User: A loop phenylalanine, next to two arginines, marks this site on an archaeal MoaD family protein.

The target is: MVSIRFSSALNNITRTRSTSIDLGDTTVKSLFDRLTTEYGEEFERRLLHDGEVRRFVNVYVNGEDIRHLSGLATEITDADEISILPAVSGG

The starting nanobody is: QWQLVESGGGLVQAGGSLRLSCTASGFTVSTDDMGWYRQTAGNEREWVAFIYDDGDTEYADSVKGRFTISRDNAKNTVYLQMNSLKPEDTAVYYCAAGGSDGKGISWGQGTPVTVSS

Backbone model:
């Protein structure tokens, strides 16, 4: 099962800090589509704008920002750990 | 082109209130996600509050119930109302804009807030 950890912002929608989903091999986009079905359009709206991850939101696959991978098309397996966290800037 | 200008920082006693303002030029605040971060000496910037393009808001746990972010689209300005201030709220506060168009986060110059005990 894919393990997902939610930021406090998404926790207000999901009512949980984490969940696990059995999707087999898939993409980050397909995972988010499934989570949107589970938690409603409010989940998607908080995460995405016009099909892109909001700039104040970072998505990590095993600690790697998906913007450095294939974005929403990044492939994931049931061994992977996903984190959705607020963007931190070291500027 | 983008410019964010913060104001309203200063010295205030614990328990007091301040309102920070962030006026944008070169873009419209109603079409971007906007936010406030803060930074203390020797630490990373931490997020404080976000207001999304649809008007929903979110707050860090440390400020929930004390701080309110809002937006005045007619003035192209975002506010942070800070109530019940504590000495640990002392920081430089930065306005931030995070558009959905692939641009990075844009920052203001920062406005210092000092809360004395």
């Amino acid at each position: 099962m894919v393990s997902i950890r939610f930021s406090s912002a998404l926790n207000n929608i999901t009512r949980t800090r984490s969940t696990s989903i059995d999707l087999g091999d898939t993409t980050v986009k397909s995972l988010f589509d499934r989570l949107t079905t589970e938690y409603g359009e409010e989940f998607e709206r908080r995460l995405l704008h016009d099909g892109e991850v909001r700039r104040f939101v970072n998505v990590y696959v095993n600690g790697e920002d998906i913007r450095h991978l294939s974005g929403l098309a990044t492939e994931i397996t049931d061994a992977d750990e996903i984190s959705i966290l607020p963007a931190v800037s070291g500027g | 082109q983008w410019q964010l200008v913060e104001s309203g920082g200063g010295l205030v006693q614990a328990g007091g209130s301040l309102r920070l303002s962030c006026t944008a030029s070169g873009f419209t605040v109603s079409t971007d996600d906007m936010g406030w971060y803060r930074q203390t000496a020797g630490n990373e910037r931490e997020w404080v509050a976000f207001i999304y393009d649809d008007g929903d808001t979110e707050y860090a746990d440390s400020v929930k119930g004390r701080f309110t972010i809002s937006r005045d689209n007619a003035k192209n300005t975002v506010y942070l109302q800070m109530n019940s201030l504590k000495p640990e709220d002392t920081a430089v506060y930065y306005c931030a804009a995070g558009g959905s168009d692939g641009k990075g986060i844009s920052w203001g110059q920062g406005t210092p807030v000092t809360v004395s005990s």

How do they meet?

Reply: The binder's Asp33, Tyr37, Phe50, Ala96 and Ile105 surround that residue, target Phe56, while its CDR2 aspartates pair with target Arg45, Arg46 and Arg54. Numbering runs sequentially along each chain. All structures and outcomes here are computed, not measured.

User: What's the binding outcome of Tyr52Gln/Gly98Ile/Ile105Met?

Reply: A large predicted reduction. Binder Tyr52 originally rests against target Arg46 and Arg54, while Gly98 and Ile105 border target Phe56. No reliable pose emerges, so the cause is unclear.

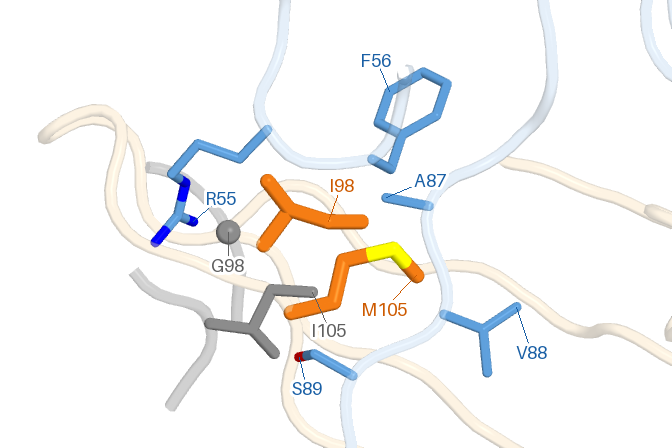
Ile105Met and Gly98Ile near target Arg55 and Phe56, with old side chains gray, new ones orange and target residues blue. Only one of the repeated predictions is pictured each time, with dashes for its possible hydrogen bonds; the text goes by what most predictions agree on, which may be fewer bonds.

User: Gly35Asp/Asp54Pro/Gly104Leu: keep or toss, binding-wise?

Reply: Toss; predicted binding worsens sharply. Binder Gly35 grazes target Phe56, so aspartate may put a charge against that ring, though the variant cannot be placed confidently.

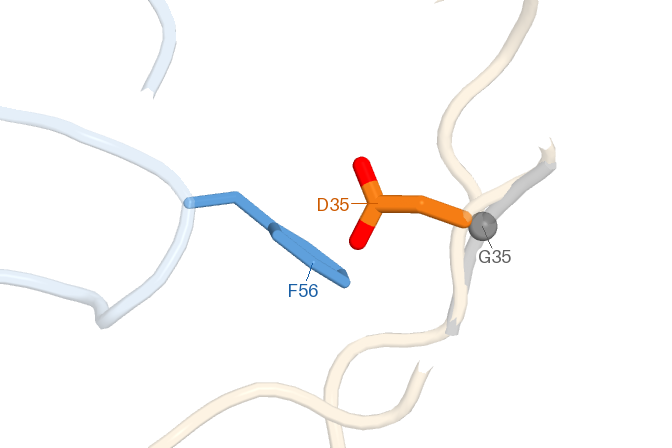
Gly35Asp beside target Phe56, overlaid on the earlier pose.

User: Does Asp56Gly/Gly98Ala/Ser100Pro favour binding or disfavour it?

Reply: Neither, the predictions suggest, so the starting design remains the current lead. Removing binder Asp56 costs salt bridges to target Arg45 and Arg46, while binder Ala98 gains packing and a backbone hydrogen bond with target Arg55. These may offset each other.

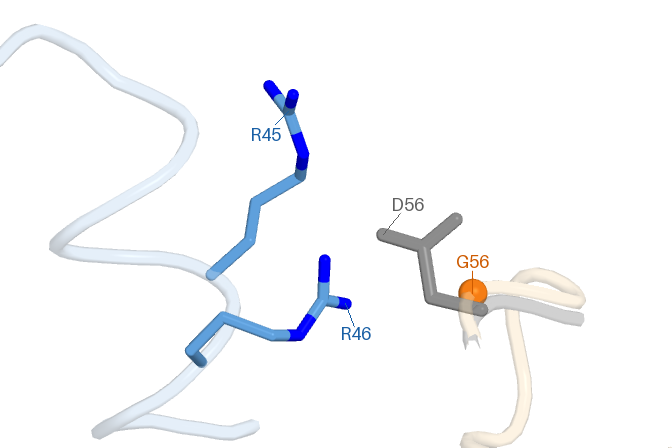
Asp56Gly near target Arg45 and Arg46.

User: What's the outcome of Asp53Val/Asp54Trp/Asp56Gln/Ser100Glu?

Reply: A steep drop in predicted binding. Three binder aspartates that pair with target arginines vanish together, and no dependable pose remains. CDR2 probably loses too much complementary charge.

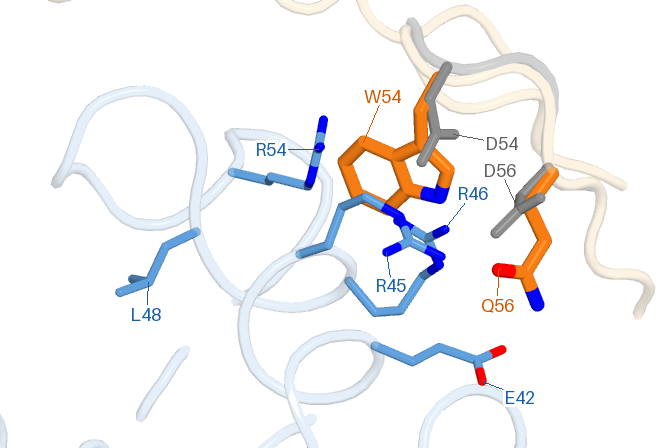
Asp56Gln and Asp54Trp near target Arg45 and Arg46, on the earlier pose.

User: Keep or toss Tyr52Gln/Asp54Gln/Gly98Val?

Reply: Toss; modelled binding is far worse. The binder gives up its ring against target Arg46 and Arg54 and a salt bridge to target Arg45. Placement becomes uncertain, but glutamine may poorly replace a flat aromatic face against arginines.

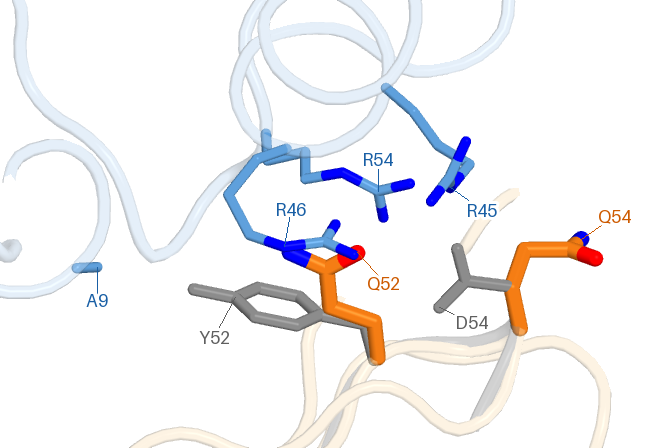
Tyr52Gln and Asp54Gln near target Arg45, Arg46 and Arg54, on the earlier pose.

User: Does Tyr52Trp/Asp54Gln/Asp56Lys/Gly104Trp favour binding or disfavour it?

Reply: Strongly disfavours it, by prediction. Binder Asp56 pairs with target Arg45 and Arg46, which lysine would plausibly repel. There is no trustworthy pose to check.

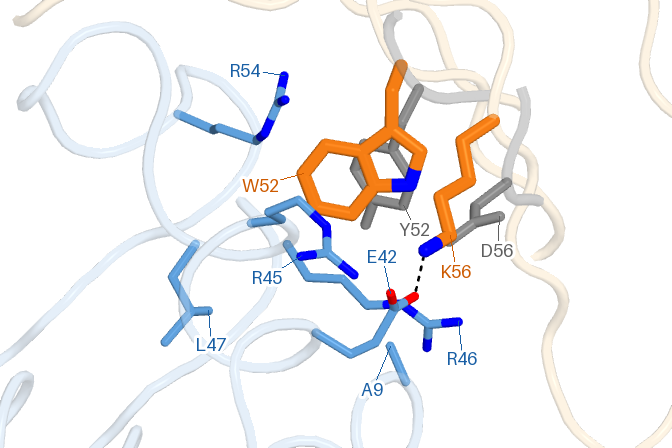
Tyr52Trp and Asp56Lys near target Glu42, Arg45 and Arg46.

User: What does Tyr52Trp/Asp53Tyr/Asp54Ser do to binding?

Reply: A reduction is predicted. Binder Asp53 hydrogen-bonds to target His49 and pairs with target Arg54. The variant finds no settled pose, hinting that larger rings cannot replace the lost acids.

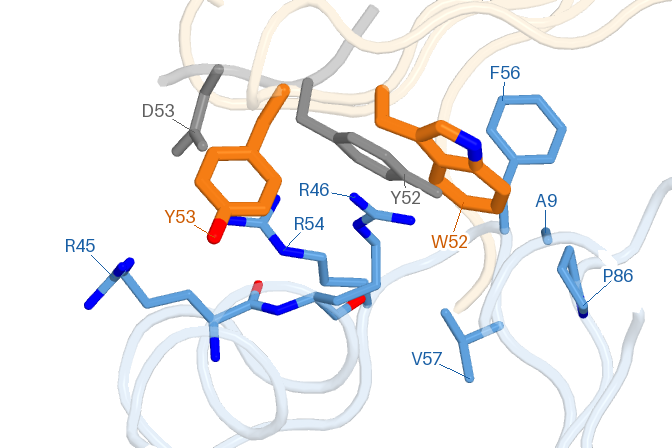
Tyr52Trp and Asp53Tyr near target Arg46 and Arg54.

User: Met34Val/Gly35His/Asp53Gln/Gly104Trp: keep or toss?

Reply: Toss; expected binding falls steeply. Binder Gly35 and Gly104 brush target Phe56 and Arg55 respectively. Bulky replacements might crowd that loop, though their placement is unresolved.

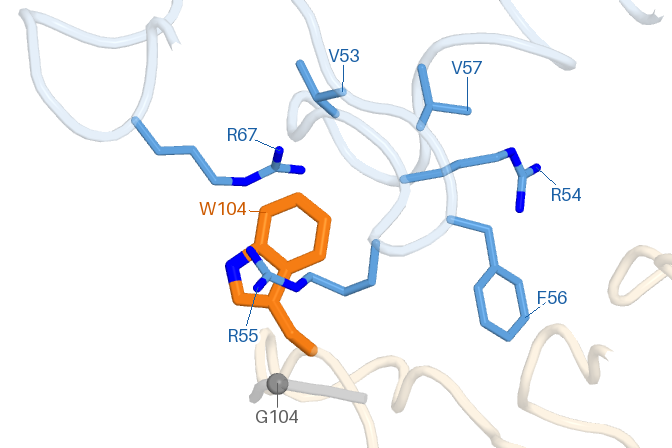
Gly104Trp near target Arg55 and Phe56, on the earlier pose.

User: Is binding favoured or disfavoured by Gly35Ala/Tyr52Asp/Gly99Ser?

Reply: Disfavoured, in the prediction. Binder Tyr52 becomes an acid beside target Arg46 and Arg54, yet no convincing pose results. That position may need shape more than charge.

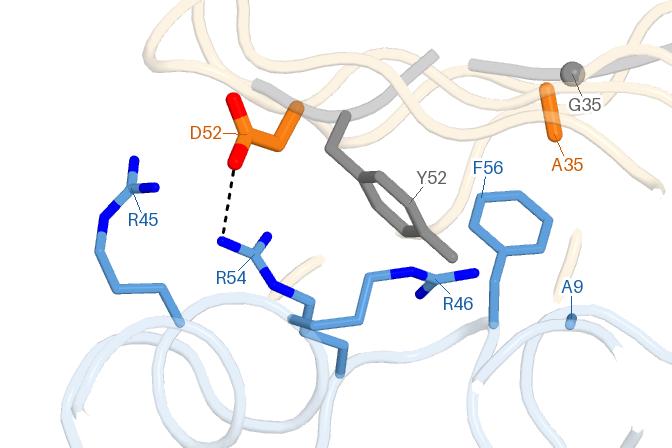
Tyr52Asp and Gly35Ala near target Arg46, Arg54 and Phe56.

User: What's the binding outcome of Ala97Leu/Gly98Ile/Ile105Leu?

Reply: A large computed reduction. All three binder positions border target Phe56, and extra bulk may overfill the space around it. The new arrangement is uncertain.

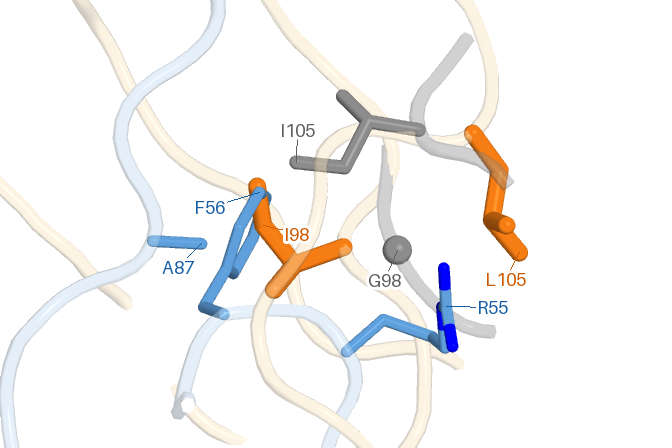
Gly98Ile and Ile105Leu near target Arg55 and Phe56, on the earlier pose.

User: Keep or toss Asp53Glu/Asp54Thr/Ala96Ile?

Reply: Toss; predicted binding is much poorer. Binder Ala96 already touches target Phe56, so branched isoleucine may not fit. Without a credible pose, no single substitution takes the blame.

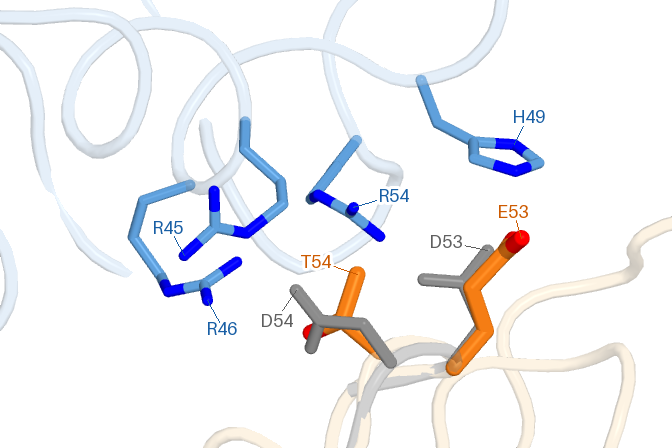
Asp53Glu and Asp54Thr near target Arg45, His49 and Arg54, on the earlier pose.

User: Does Asp33Asn/Gly35Asp/Asp54Lys/Gly104Ser favour binding or disfavour it?

Reply: Heavily disfavours it, as modelled. Binder Asp33 and Asp54 lose the charges that pair with target Arg54 and Arg45, and an acid arrives near target Phe56. Either could explain the lack of a clear pose.

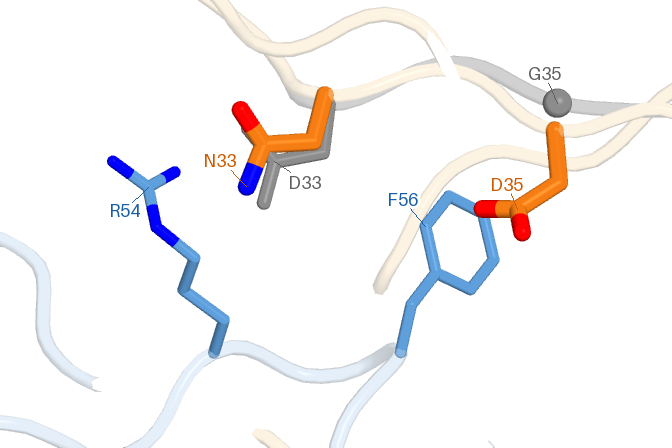
Asp33Asn and Gly35Asp near target Arg54 and Phe56, on the earlier pose.

User: What's the outcome of Asp54Tyr/Gly99Ser/Gly104Ala?

Reply: A predicted improvement, making this the current lead. Binder position 54 trades its salt bridge with target Arg45 for packing against target Arg46 and Arg54, plausibly because aromatic rings suit arginine's flat charged group. Binder Ser99 and Ala104 still only skim target Arg55. The framework also gains contacts with target Gly90, so the credit cannot be assigned.

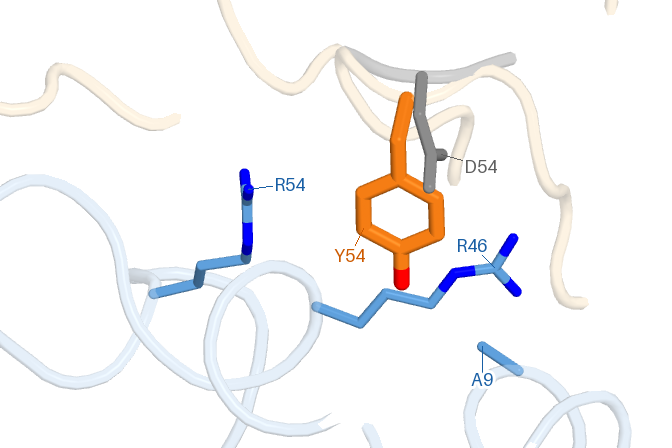
Asp54Tyr near target Arg46 and Arg54, with the old binder overlaid on the new pose.

User: Asp33Tyr/Gly98Met/Lys103His: keep or toss?

Reply: Toss; computed binding falls far below the current lead. Binder Asp33 pairs with target Arg54, which tyrosine cannot do by charge, and methionine may crowd target Phe56. No firm pose confirms either idea.

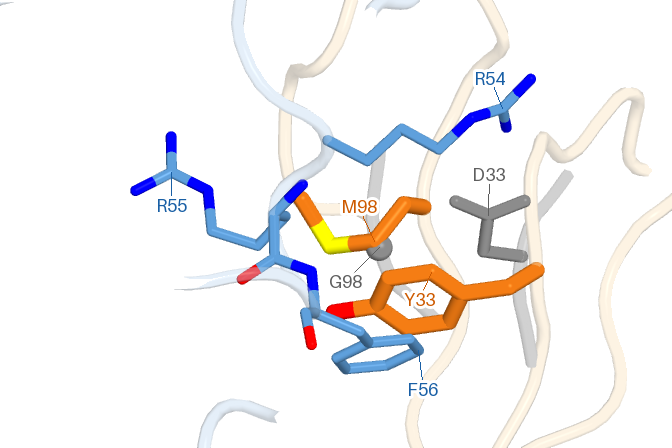
Asp33Tyr and Gly98Met near target Arg54, Arg55 and Phe56, on the earlier pose.

User: Does Asp53Glu/Glu58Asp/Ser100Val/Gly102Arg favour binding or disfavour it?

Reply: Favours it, by prediction, and all four carry forward. Binder Asp58 gives up glutamate's hydrogen bonds to target Ser7, Ser8 and Ala9 for a salt bridge with target Arg46. Binder Glu53 retains the pairing with target Arg54, and binder Val100 reaches target Glu52. Matching acids to both arginines may outweigh some lost framework contacts.

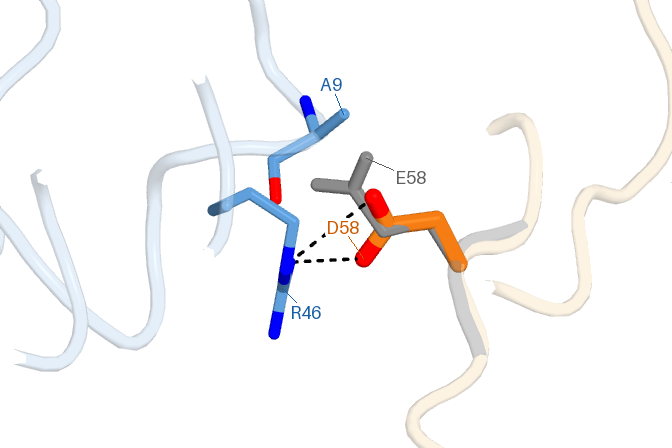
Glu58Asp near target Ala9 and Arg46, with the old binder overlaid on the new pose.

User: What's the binding outcome of Asp32Thr/Asp56Pro/Thr57Ile?

Reply: A large predicted improvement; this becomes the current lead. Binder Asp56 pairs with target Arg46 but sits near the like-charged target Glu42. Proline packs against that arginine instead, and binder Tyr54 gains hydrogen bonds to target Glu42 and the Arg46 backbone. Relieved repulsion and a stiffer loop may help. Binder Thr32 and Ile57 make no lasting contact but could act indirectly.

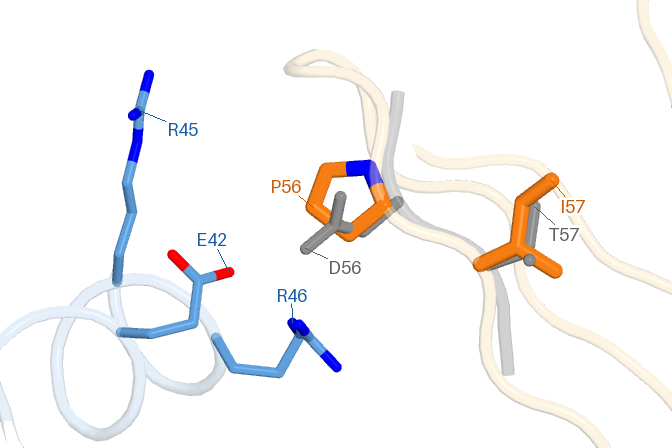
Asp56Pro and Thr57Ile near target Glu42, Arg45 and Arg46.

User: Keep or toss Asp58Tyr/Ser99Asn/Ile105Leu?

Reply: Toss; predicted binding worsens greatly. Binder position 58 exchanges its salt bridge to target Arg46 for a hydrogen bond and packing, while binder Tyr54 and Pro56 lose contacts with that arginine. Binder Leu105 still meets target Arg55 and Phe56, so the disturbed arginine network seems the likelier cause.

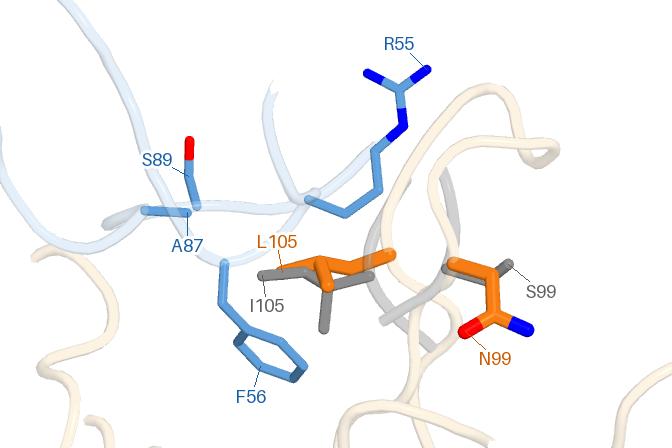
Ile105Leu and Ser99Asn near target Arg55 and Phe56.

User: Does Phe50Pro/Tyr52Glu/Lys103Ser favour binding or disfavour it?

Reply: It is predicted to disfavour it severely. Binder Phe50 lies against target Phe56 and Pro86, and binder Tyr52 against target Arg46 and Arg54. Both rings go, proline may distort the strand, and no reliable pose survives.

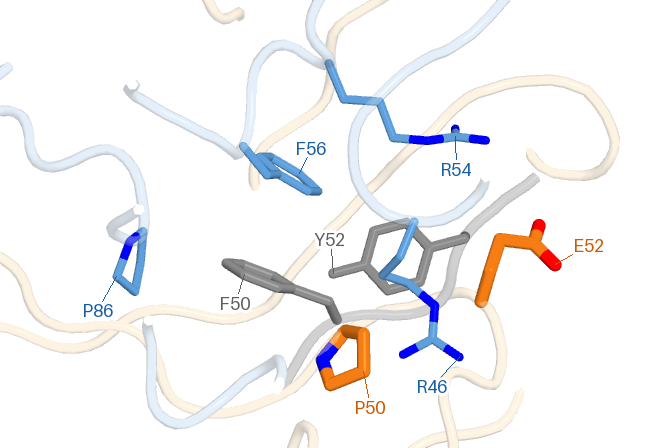
Tyr52Glu and Phe50Pro near target Arg46, Arg54, Phe56 and Pro86, on the earlier pose.

User: What's the outcome of Tyr52Arg/Glu53Arg/Asp58Tyr/Ile105Trp?

Reply: A large reduction in expected binding. The binder loses acids paired with target Arg54 and Arg46 and adds two positive charges nearby. Repulsion is plausible, though the pose is undetermined.

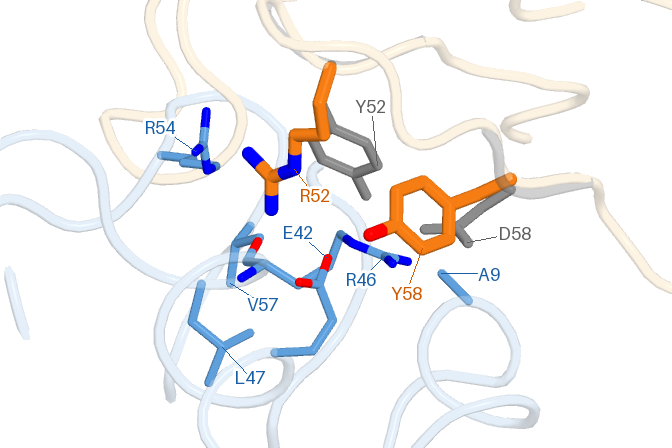
Tyr52Arg and Asp58Tyr near target Arg46 and Arg54, on the earlier pose.

User: Which design comes out best?

Reply: The one from round sixteen, predicted to bind far better than the start. It carries Asp32Thr/Asp53Glu/Asp54Tyr/Asp56Pro/Thr57Ile/Glu58Asp/Gly99Ser/Ser100Val/Gly102Arg/Gly104Ala, and its interface is modelled confidently.

Its sequence is: QWQLVESGGGLVQAGGSLRLSCTASGFTVSTTDMGWYRQTAGNEREWVAFIYEYGPIDYADSVKGRFTISRDNAKNTVYLQMNSLKPEDTAVYYCAAGSVDRKAISWGQGTPVTVSS

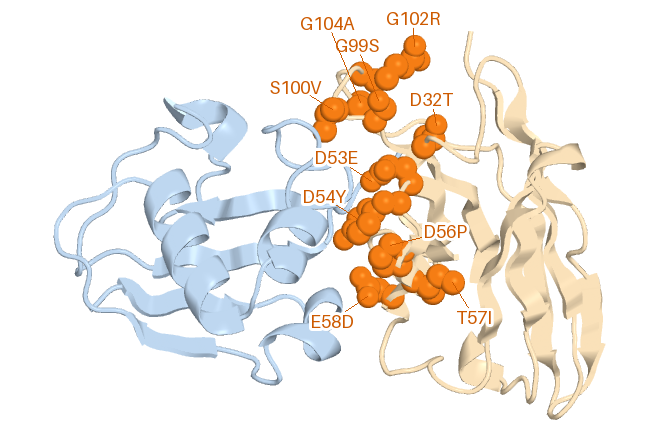
The final complex, target pale blue and binder pale orange, with side chains that differ from the start as orange spheres.

User: What does this target want from a binder?

Reply: The predictions favour a snug, largely nonpolar pocket for target Phe56, built from binder Tyr37, Phe50, Ala96 and Ile105, with binder Trp47 covering target Ala9 and Pro86. Around the arginines they favour acids mixed with rings: binder Asp33 and Glu53 pair with target Arg54, binder Asp58 pairs with target Arg46, and binder Tyr52, Tyr54 and Pro56 supply packing.

They argue against replacing binder Tyr52 or Asp33, enlarging Gly35, going beyond alanine at position 98, or adding positive charge to CDR2. Every round changes several residues, so these preferences are inferred from combinations.